# Swapping side chains on a minibinder for a YbaB/EbfC protein

A glutamate stands in a glycine-rich loop between two helices of the target, a YbaB/EbfC DNA-binding family protein from Pseudonocardia thermophila. Beside it runs a mostly nonpolar helical surface with charged residues at its edges. An 83-residue helical minibinder is modelled against this site.

Target: MRRPVAGSAPDAPWTVDELAAAVRERLPEATGVVADRTGTGLVVELAEAEGREARWRLTFPGMLAGLGGEPLTAAALIVRANVQEWCEVRDRYPDGLPGMTVRWFG

Starting binder: SRRARRKRRFRELMRRIRPLLMIKQSGLTSPRFQELFKRLMQLVAGLDQDDDAFDDLVEEALDVADEALEDGEEYIAEQARRQ

The two are predicted to dock like this:
């Protein structure tokens, strides 16, 4: 078996667990990144600024449906970008940006 | 600064990608849209791997995203007229 030349985007499908790992590598501020209970979506957990774990839970079910069949690194970057944007604008969008839902757990 | 410009352009790209994900998820897509979306995702994947090419990749990705959005919206409108 021969692997593609470096720099080629892989075309292999990924699992939600593989996406979770790729997002964790690129989003160190998250306190957790896991598959949701259905196995079809991703859950990103963020601590509040005061350092408490699992304070915000962001779920990405619809967004993942649109990323199926795409390169793992592209999917991971897109999830990271949406988490980071939400963190910047959450006062205006407390329930999440399009493609995610947000719950607070205290 | 260059870092600020990169952040702004990347954020703009991500905003363009969001509606394209909705179009892809709908399944109401032309073969042209499907090709453009695949190209776009390859460009985005390249952003993680090649810092020297980052600016060029983001600008190409923005152009591809604009083409994909135009094609995607036209296709959906055409399908709706056939209803």
């Amino acid at each position: 078996m021969r692997r593609p030349v470096a720099g080629s985007a892989p075309d292999a499908p990924w699992t939600v667990d593989e996406l979770a790992a790729a997002v964790r590598e690129r989003l160190p501020e998250a306190t957790g990144v896991v598959a949701d209970r259905t196995g079809t979506g991703l859950v990103v957990e963020l601590a509040e600024a005061e350092g408490r774990e699992a304070r915000w839970r962001l779920t990405f079910p619809g967004m993942l449906a649109g990323l199926g069949g795409e390169p793992l690194t592209a999917a991971a970057l897109i999830v990271r970008a949406n988490v980071q944007e939400w963190c910047e604008v959450r006062d205006r969008y407390p329930d999440g940006l399009p493609g995610m839902t947000v719950r607070w757990f205290g | 600064s260059r870092r600020a410009r990169r952040k702004r352009r990347f954020r703009e790209l991500m905003r363009r990608i969001r509606p394209l994900l909705m179009i892809k998820q709908s399944g109401l897509t032309s073969p042209r849209f499907q090709e453009l979306f695949k190209r776009l995702m390859q460009l985005v994947a390249g952003l993680d791997q090649d810092d020297d090419a980052f600016d060029d990749l983001v600008e190409e990705a923005l152009d591809v995203a604009d083409e994909a959005l135009e094609d995607g919206e036209e296709y959906i409108a055409e399908q709706a007229r056939r209803q």

All structures and outcomes here come from computation, and none has been tested experimentally. Each variant is built on and compared with the parent, the best design so far. Swaps are always in the binder.

## 1. R18L, L21F, Q42N

In helix 1, R18 hydrogen-bonds to target N82, forms a salt bridge with E85 and rests against P98, while L21 lies on target G66 and L67. Q42, in helix 2, has no lasting contact. With these swaps, predicted binding is sharply down against the parent.

L18 loses hold of the target, F21 additionally reaches target I78, and N42 grazes P71. Losing the arginine's polar bonds is a plausible cause, though the swaps are not separated.

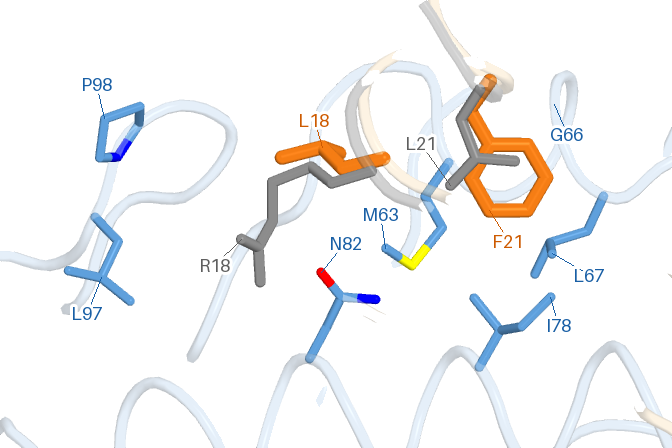
L21F and R18L near target G66, L67, I78 and N82, with old side chains gray, new ones orange and target residues blue. Only one of the repeated predictions is pictured each time, with dashes for its possible hydrogen bonds; the text goes by what most predictions agree on, which may be fewer bonds.

## 2. F37R

F37, in helix 2, leans against the target's loop glutamate, E70. If F37R is made, the binder is predicted to bind far worse.

R37 does form a salt bridge with E70. Binder K24 and K38 already pair with that glutamate, so another positive charge may add less than the ring's packing did.

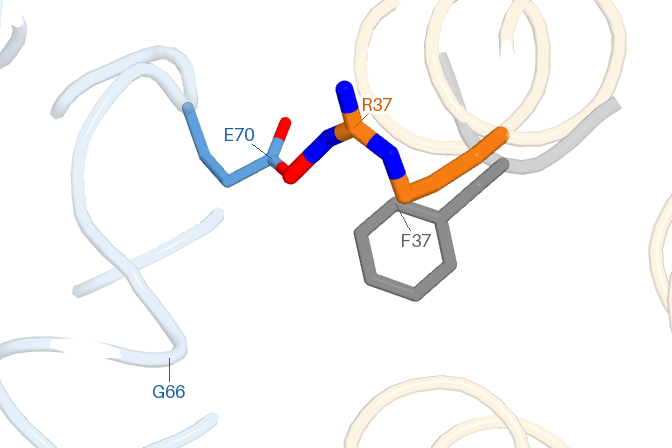
F37R beside target G66 and E70.

## 3. F10R

F10, in helix 1, covers target A81. The prediction for F10R reads: probably a much worse binder.

R10 finds no steady partner. An alanine offers a small nonpolar surface and nothing to pair with a charge, which likely explains the loss.

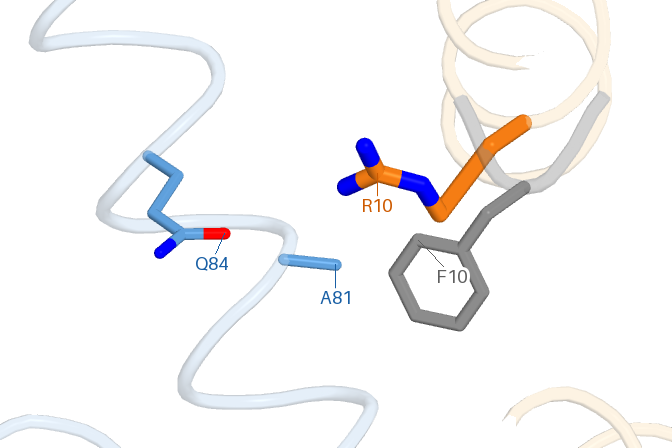
F10R near target A81 and Q84.

## 4. M41F

M41, in helix 2, nestles against target E70, A74 and I78. For M41F, the predicted outcome is a large loss of affinity.

F41 keeps those neighbors and adds target L67, so the contacts do not explain the result. A rigid ring may fit less comfortably than a flexible methionine.

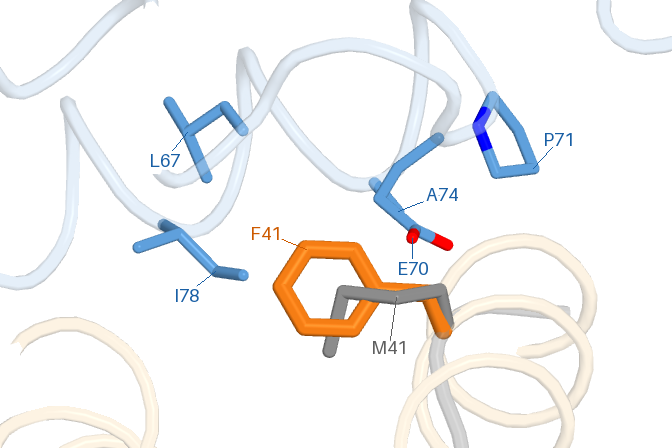
M41F among target L67, E70, A74 and I78.

## 5. K24N

K24, in helix 1, hydrogen-bonds to the backbone of target G66 and G68 and pairs with E70. K24N is likely a major setback for predicted binding.

N24 keeps only the bond to G66. Short and neutral, asparagine seems unable to span the loop as lysine does.

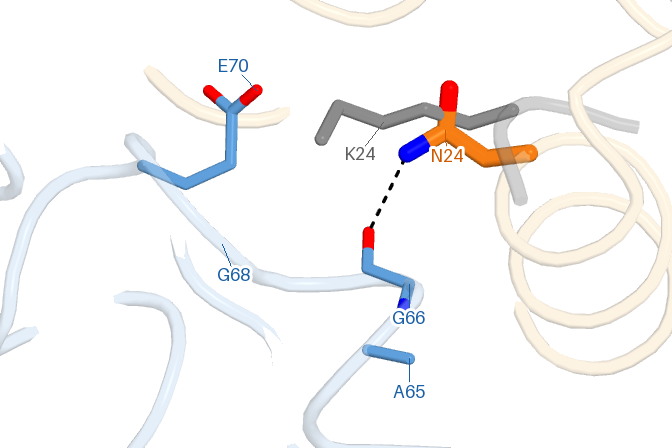
K24N at target G66, G68 and E70.

## 6. R11S, R18M, M41F

R11, in helix 1, forms a salt bridge with target E88. R18 holds target N82, E85 and P98, and M41 meets E70, A74 and I78. These swaps send predicted binding far below the parent's.

The binder cannot be placed reliably, so there are no new contacts to read. M41F is costly alone, and removing both arginines may compound it.

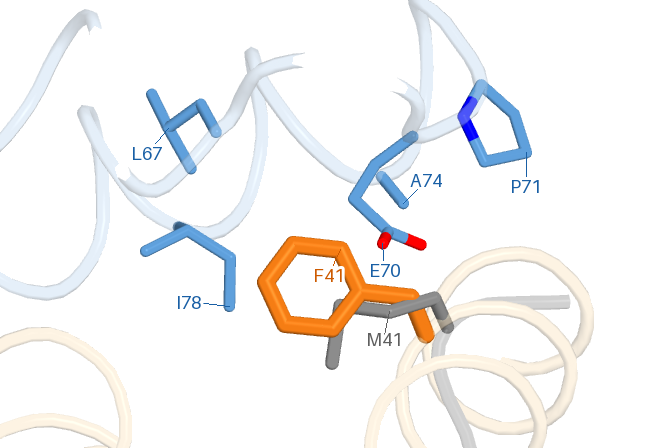
M41F with target E70, A74 and I78.

## 7. M22L

M22, in helix 1, only brushes target G99. With M22L, the binder is expected to bind about equally well.

L22 has no lasting contact, and little seems to be at stake at this fringe position. The parent keeps its methionine.

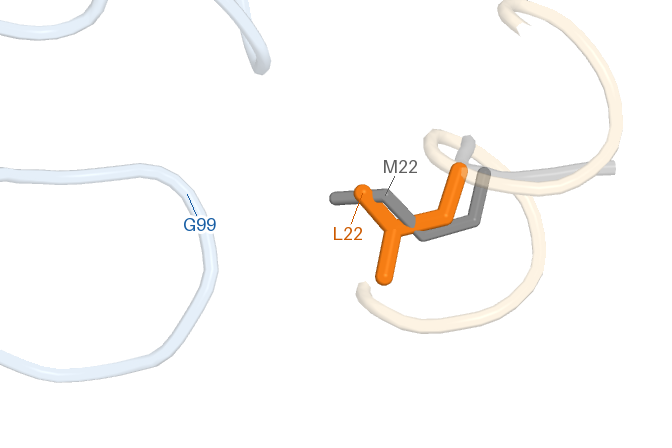
M22L near target G99.

## 8. F10V

The ring of F10 rests on target A81. By the prediction, F10V probably makes a worse binder.

V10 loses that contact, and binder R18 and A45 slip off target P98 and P71. Valine is nonpolar but perhaps too short to reach.

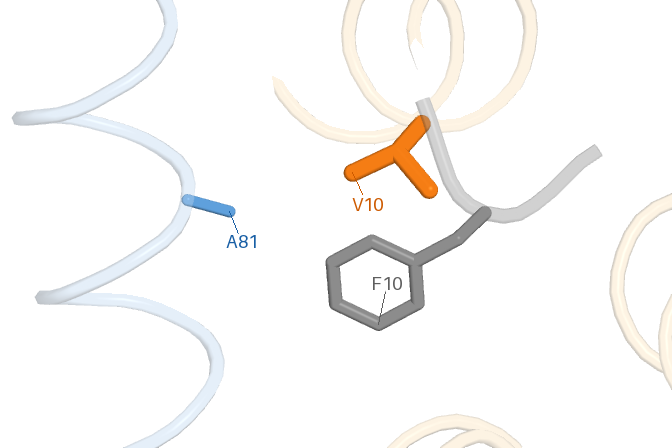
F10V opposite target A81.

## 9. F10H, R11Y, F37L

F10 sits on target A81, R11 pairs with E88, and F37 lies along E70. The predicted outcome for this variant is a steep loss of affinity.

H10 and L37 only graze their partners. Y11 lies against target Q84, E85 and E88 without a salt bridge, and binder R18 loses its bridge to E85. Weaker packing and lost charge pairs could both contribute.

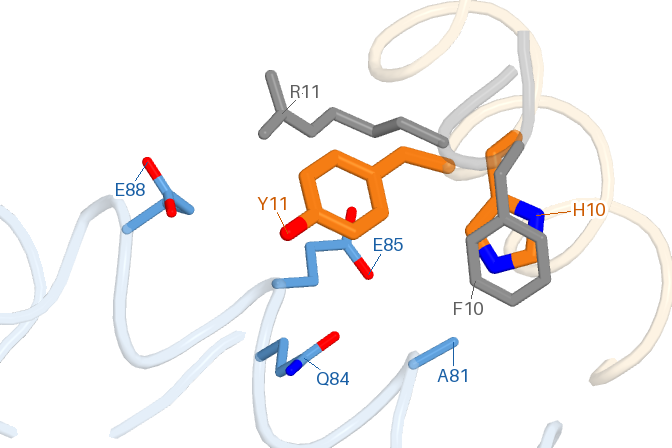
R11Y and F10H near target A81, Q84, E85 and E88.

## 10. K24Y

K24 ties together target G66, G68 and E70. K24Y is likely a severe setback in modelled binding.

No trustworthy complex emerges. A bulky, uncharged ring presumably cannot replace a slender amine at this loop.

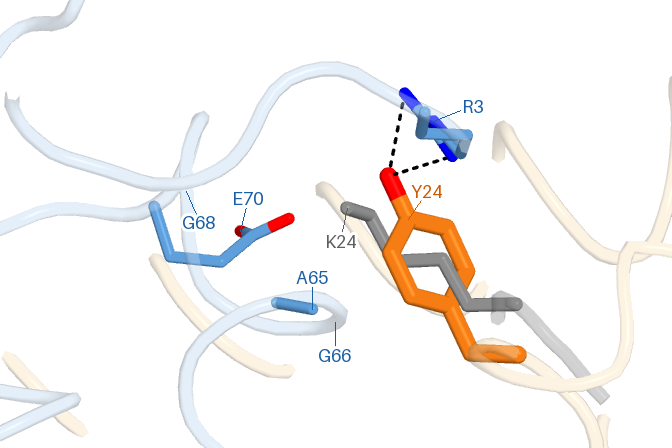
K24Y with target G66, G68 and E70.

## 11. R11K, I17M, F37N

R11 bridges to target E88, I17 in helix 1 touches I78, and F37 flanks E70. Computed binding for this variant is far down on the parent.

K11 and M17 preserve their contacts, and N37 hydrogen-bonds to E70. As in variant 2, a polar bond replaces the ring's packing, which makes F37N a suspect, though it is not isolated.

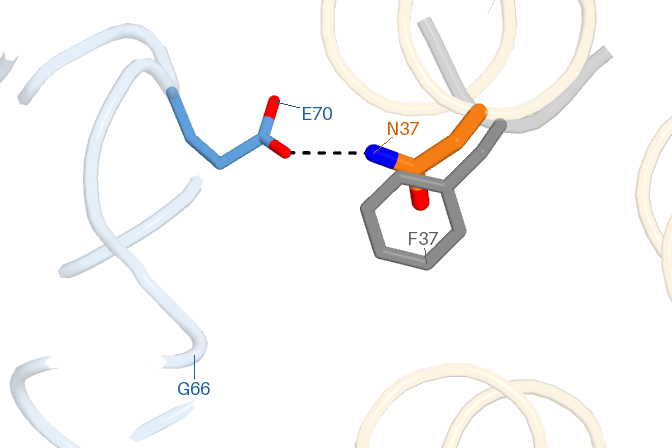
F37N beside target G66 and E70.

## 12. M41L

M41 fills the space by target E70, A74 and I78. If M41L is made, the binder is expected to bind much worse.

The model settles on no dependable arrangement. Both leucine and phenylalanine fare poorly, suggesting that methionine's unbranched shape matters beyond its hydrophobicity.

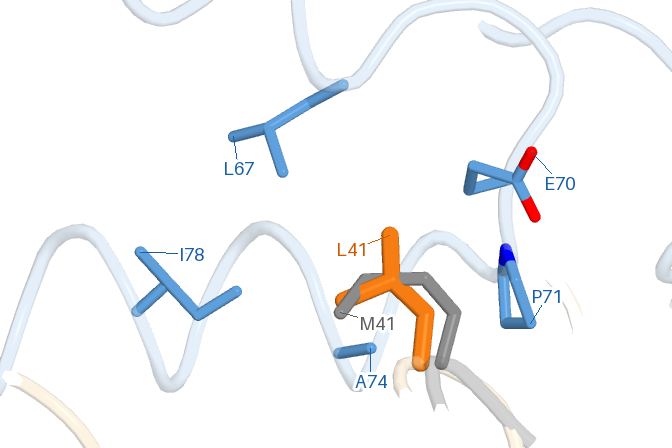
M41L with target E70, A74 and I78.

## 13. K24R

K24 donates hydrogen bonds to target G66 and G68 and balances the charge of E70. The prediction for K24R: probably a far worse binder.

R24 retains all of this, while binder L21 leaves target G66. The contacts hardly account for so large a drop. Together with K24N and K24Y, it suggests that the loop needs lysine's size as well as its charge.

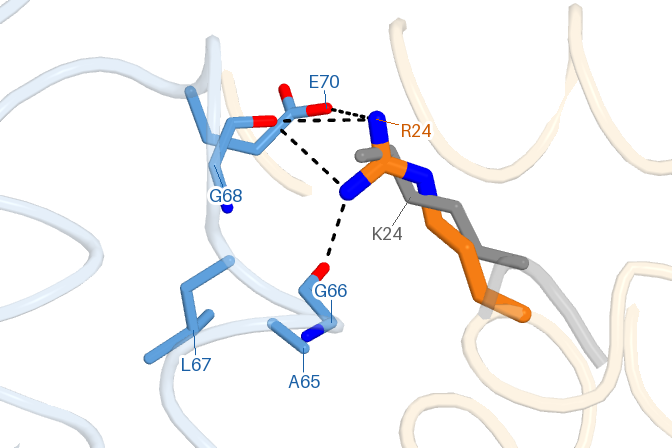
K24R at target G66, G68 and E70.

## 14. R11H, K38T, D48T

R11 pairs with target E88. In helix 2, K38 engages target E70 and the G69 backbone, while D48 pairs with R26 and touches L77. The predicted outcome is a large loss of affinity.

H11 and T38 merely skim their glutamates, and T48 keeps only L77. Every swap removes a salt bridge, so the cost may be shared.

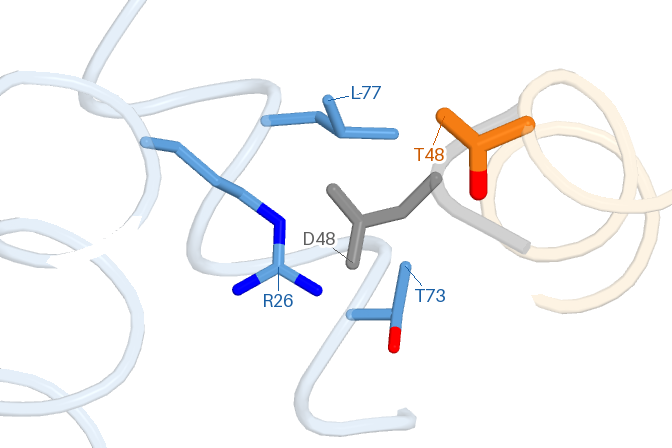
D48T near target R26, T73 and L77.

## 15. R11W, L21P, M41F

R11 holds target E88, L21 covers G66 and L67, and M41 contacts E70, A74 and I78. This combination is likely a major setback for predicted binding.

The binder's position is too uncertain to assign contacts. Beyond the cost of M41F, proline may distort helix 1, and tryptophan cannot form a salt bridge.

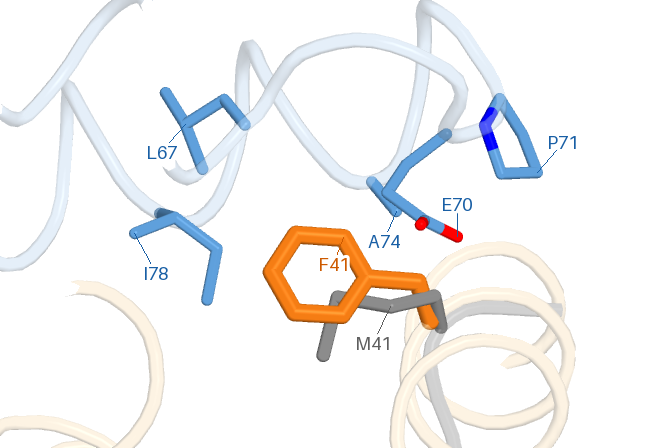
M41F with target L67, E70, A74 and I78.

## 16. D48E

D48 forms a salt bridge with target R26 and sits against L77. With D48E, predicted binding is up, and this variant becomes the parent.

E48 keeps both partners and adds target T73. In helix 1, binder R15, R18 and M22 gain contacts with target E85, L97 and G99, respectively. The extra methylene may let the charge reach R26 more easily, and glutamate generally suits helices better than aspartate.

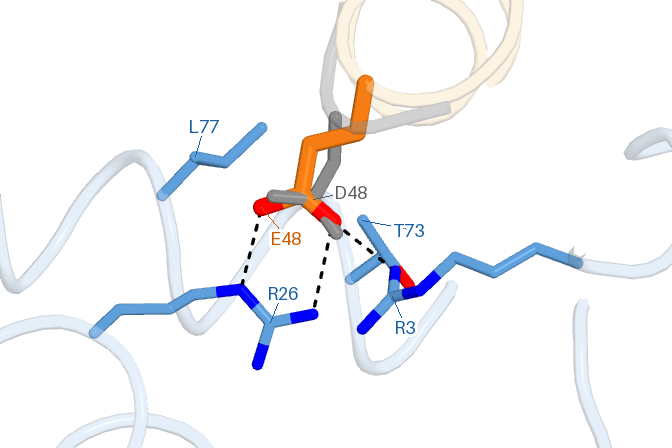
D48E beside target R26, T73 and L77.

## 17. A4E, F10L, F54Y

In the current parent, F10 only just reaches target A81. A4 in helix 1 and F54 in helix 3 have no steady target contact. If these swaps are made, the binder is predicted to bind better, and all are kept.

L10 settles onto A81, while E4 and Y54 remain off the interface. Binder L21 gains target M63 and V44 gains I78, though the new R15 and R18 contacts from variant 16 fade. Leucine may offer the reach that valine lacks, but no swap can be credited alone.

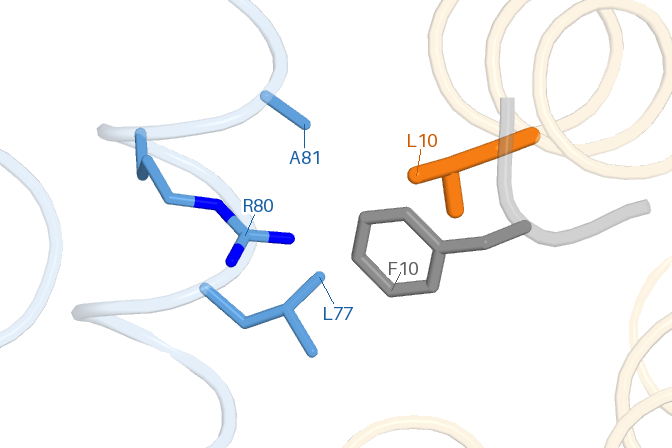
F10L near target L77, R80 and A81.

## The resulting design

Variant 17 is the best overall, carrying D48E, A4E, F10L and F54Y. It has a confidently modelled interface and is predicted to bind better than the start.

Final binder: SRRERRKRRLRELMRRIRPLLMIKQSGLTSPRFQELFKRLMQLVAGLEQDDDAYDDLVEEALDVADEALEDGEEYIAEQARRQ

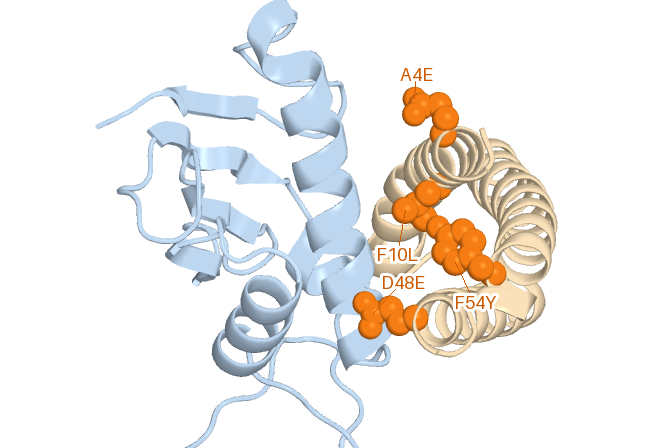
The final complex, with the target pale blue, the binder pale orange and side chains changed from the start as orange spheres.

## What this target wants

At the target's glycine-rich loop, the predictions favor binder K24 reaching the backbone and E70, with F37 and K38 alongside. Over target A74, L77, I78 and A81, they favor a nonpolar face built from binder L10, M14, I17, M41, V44, A45 and L47, with L21 extending it to target M63 and L67.

At the edges, the favored designs match charges: binder E48 with target R26, K7 and R11 with E88, and R18 with E85 and N82. The evidence for R11, R18, L21 and K38 comes only from combined swaps, and several other interface positions are untested.

The predictions argue against arginine or valine at binder position 10, arginine at 37, and every replacement tried for K24 or M41. Keeping or adding contacts is no guarantee, since K24R and M41F do so and still lose much predicted affinity.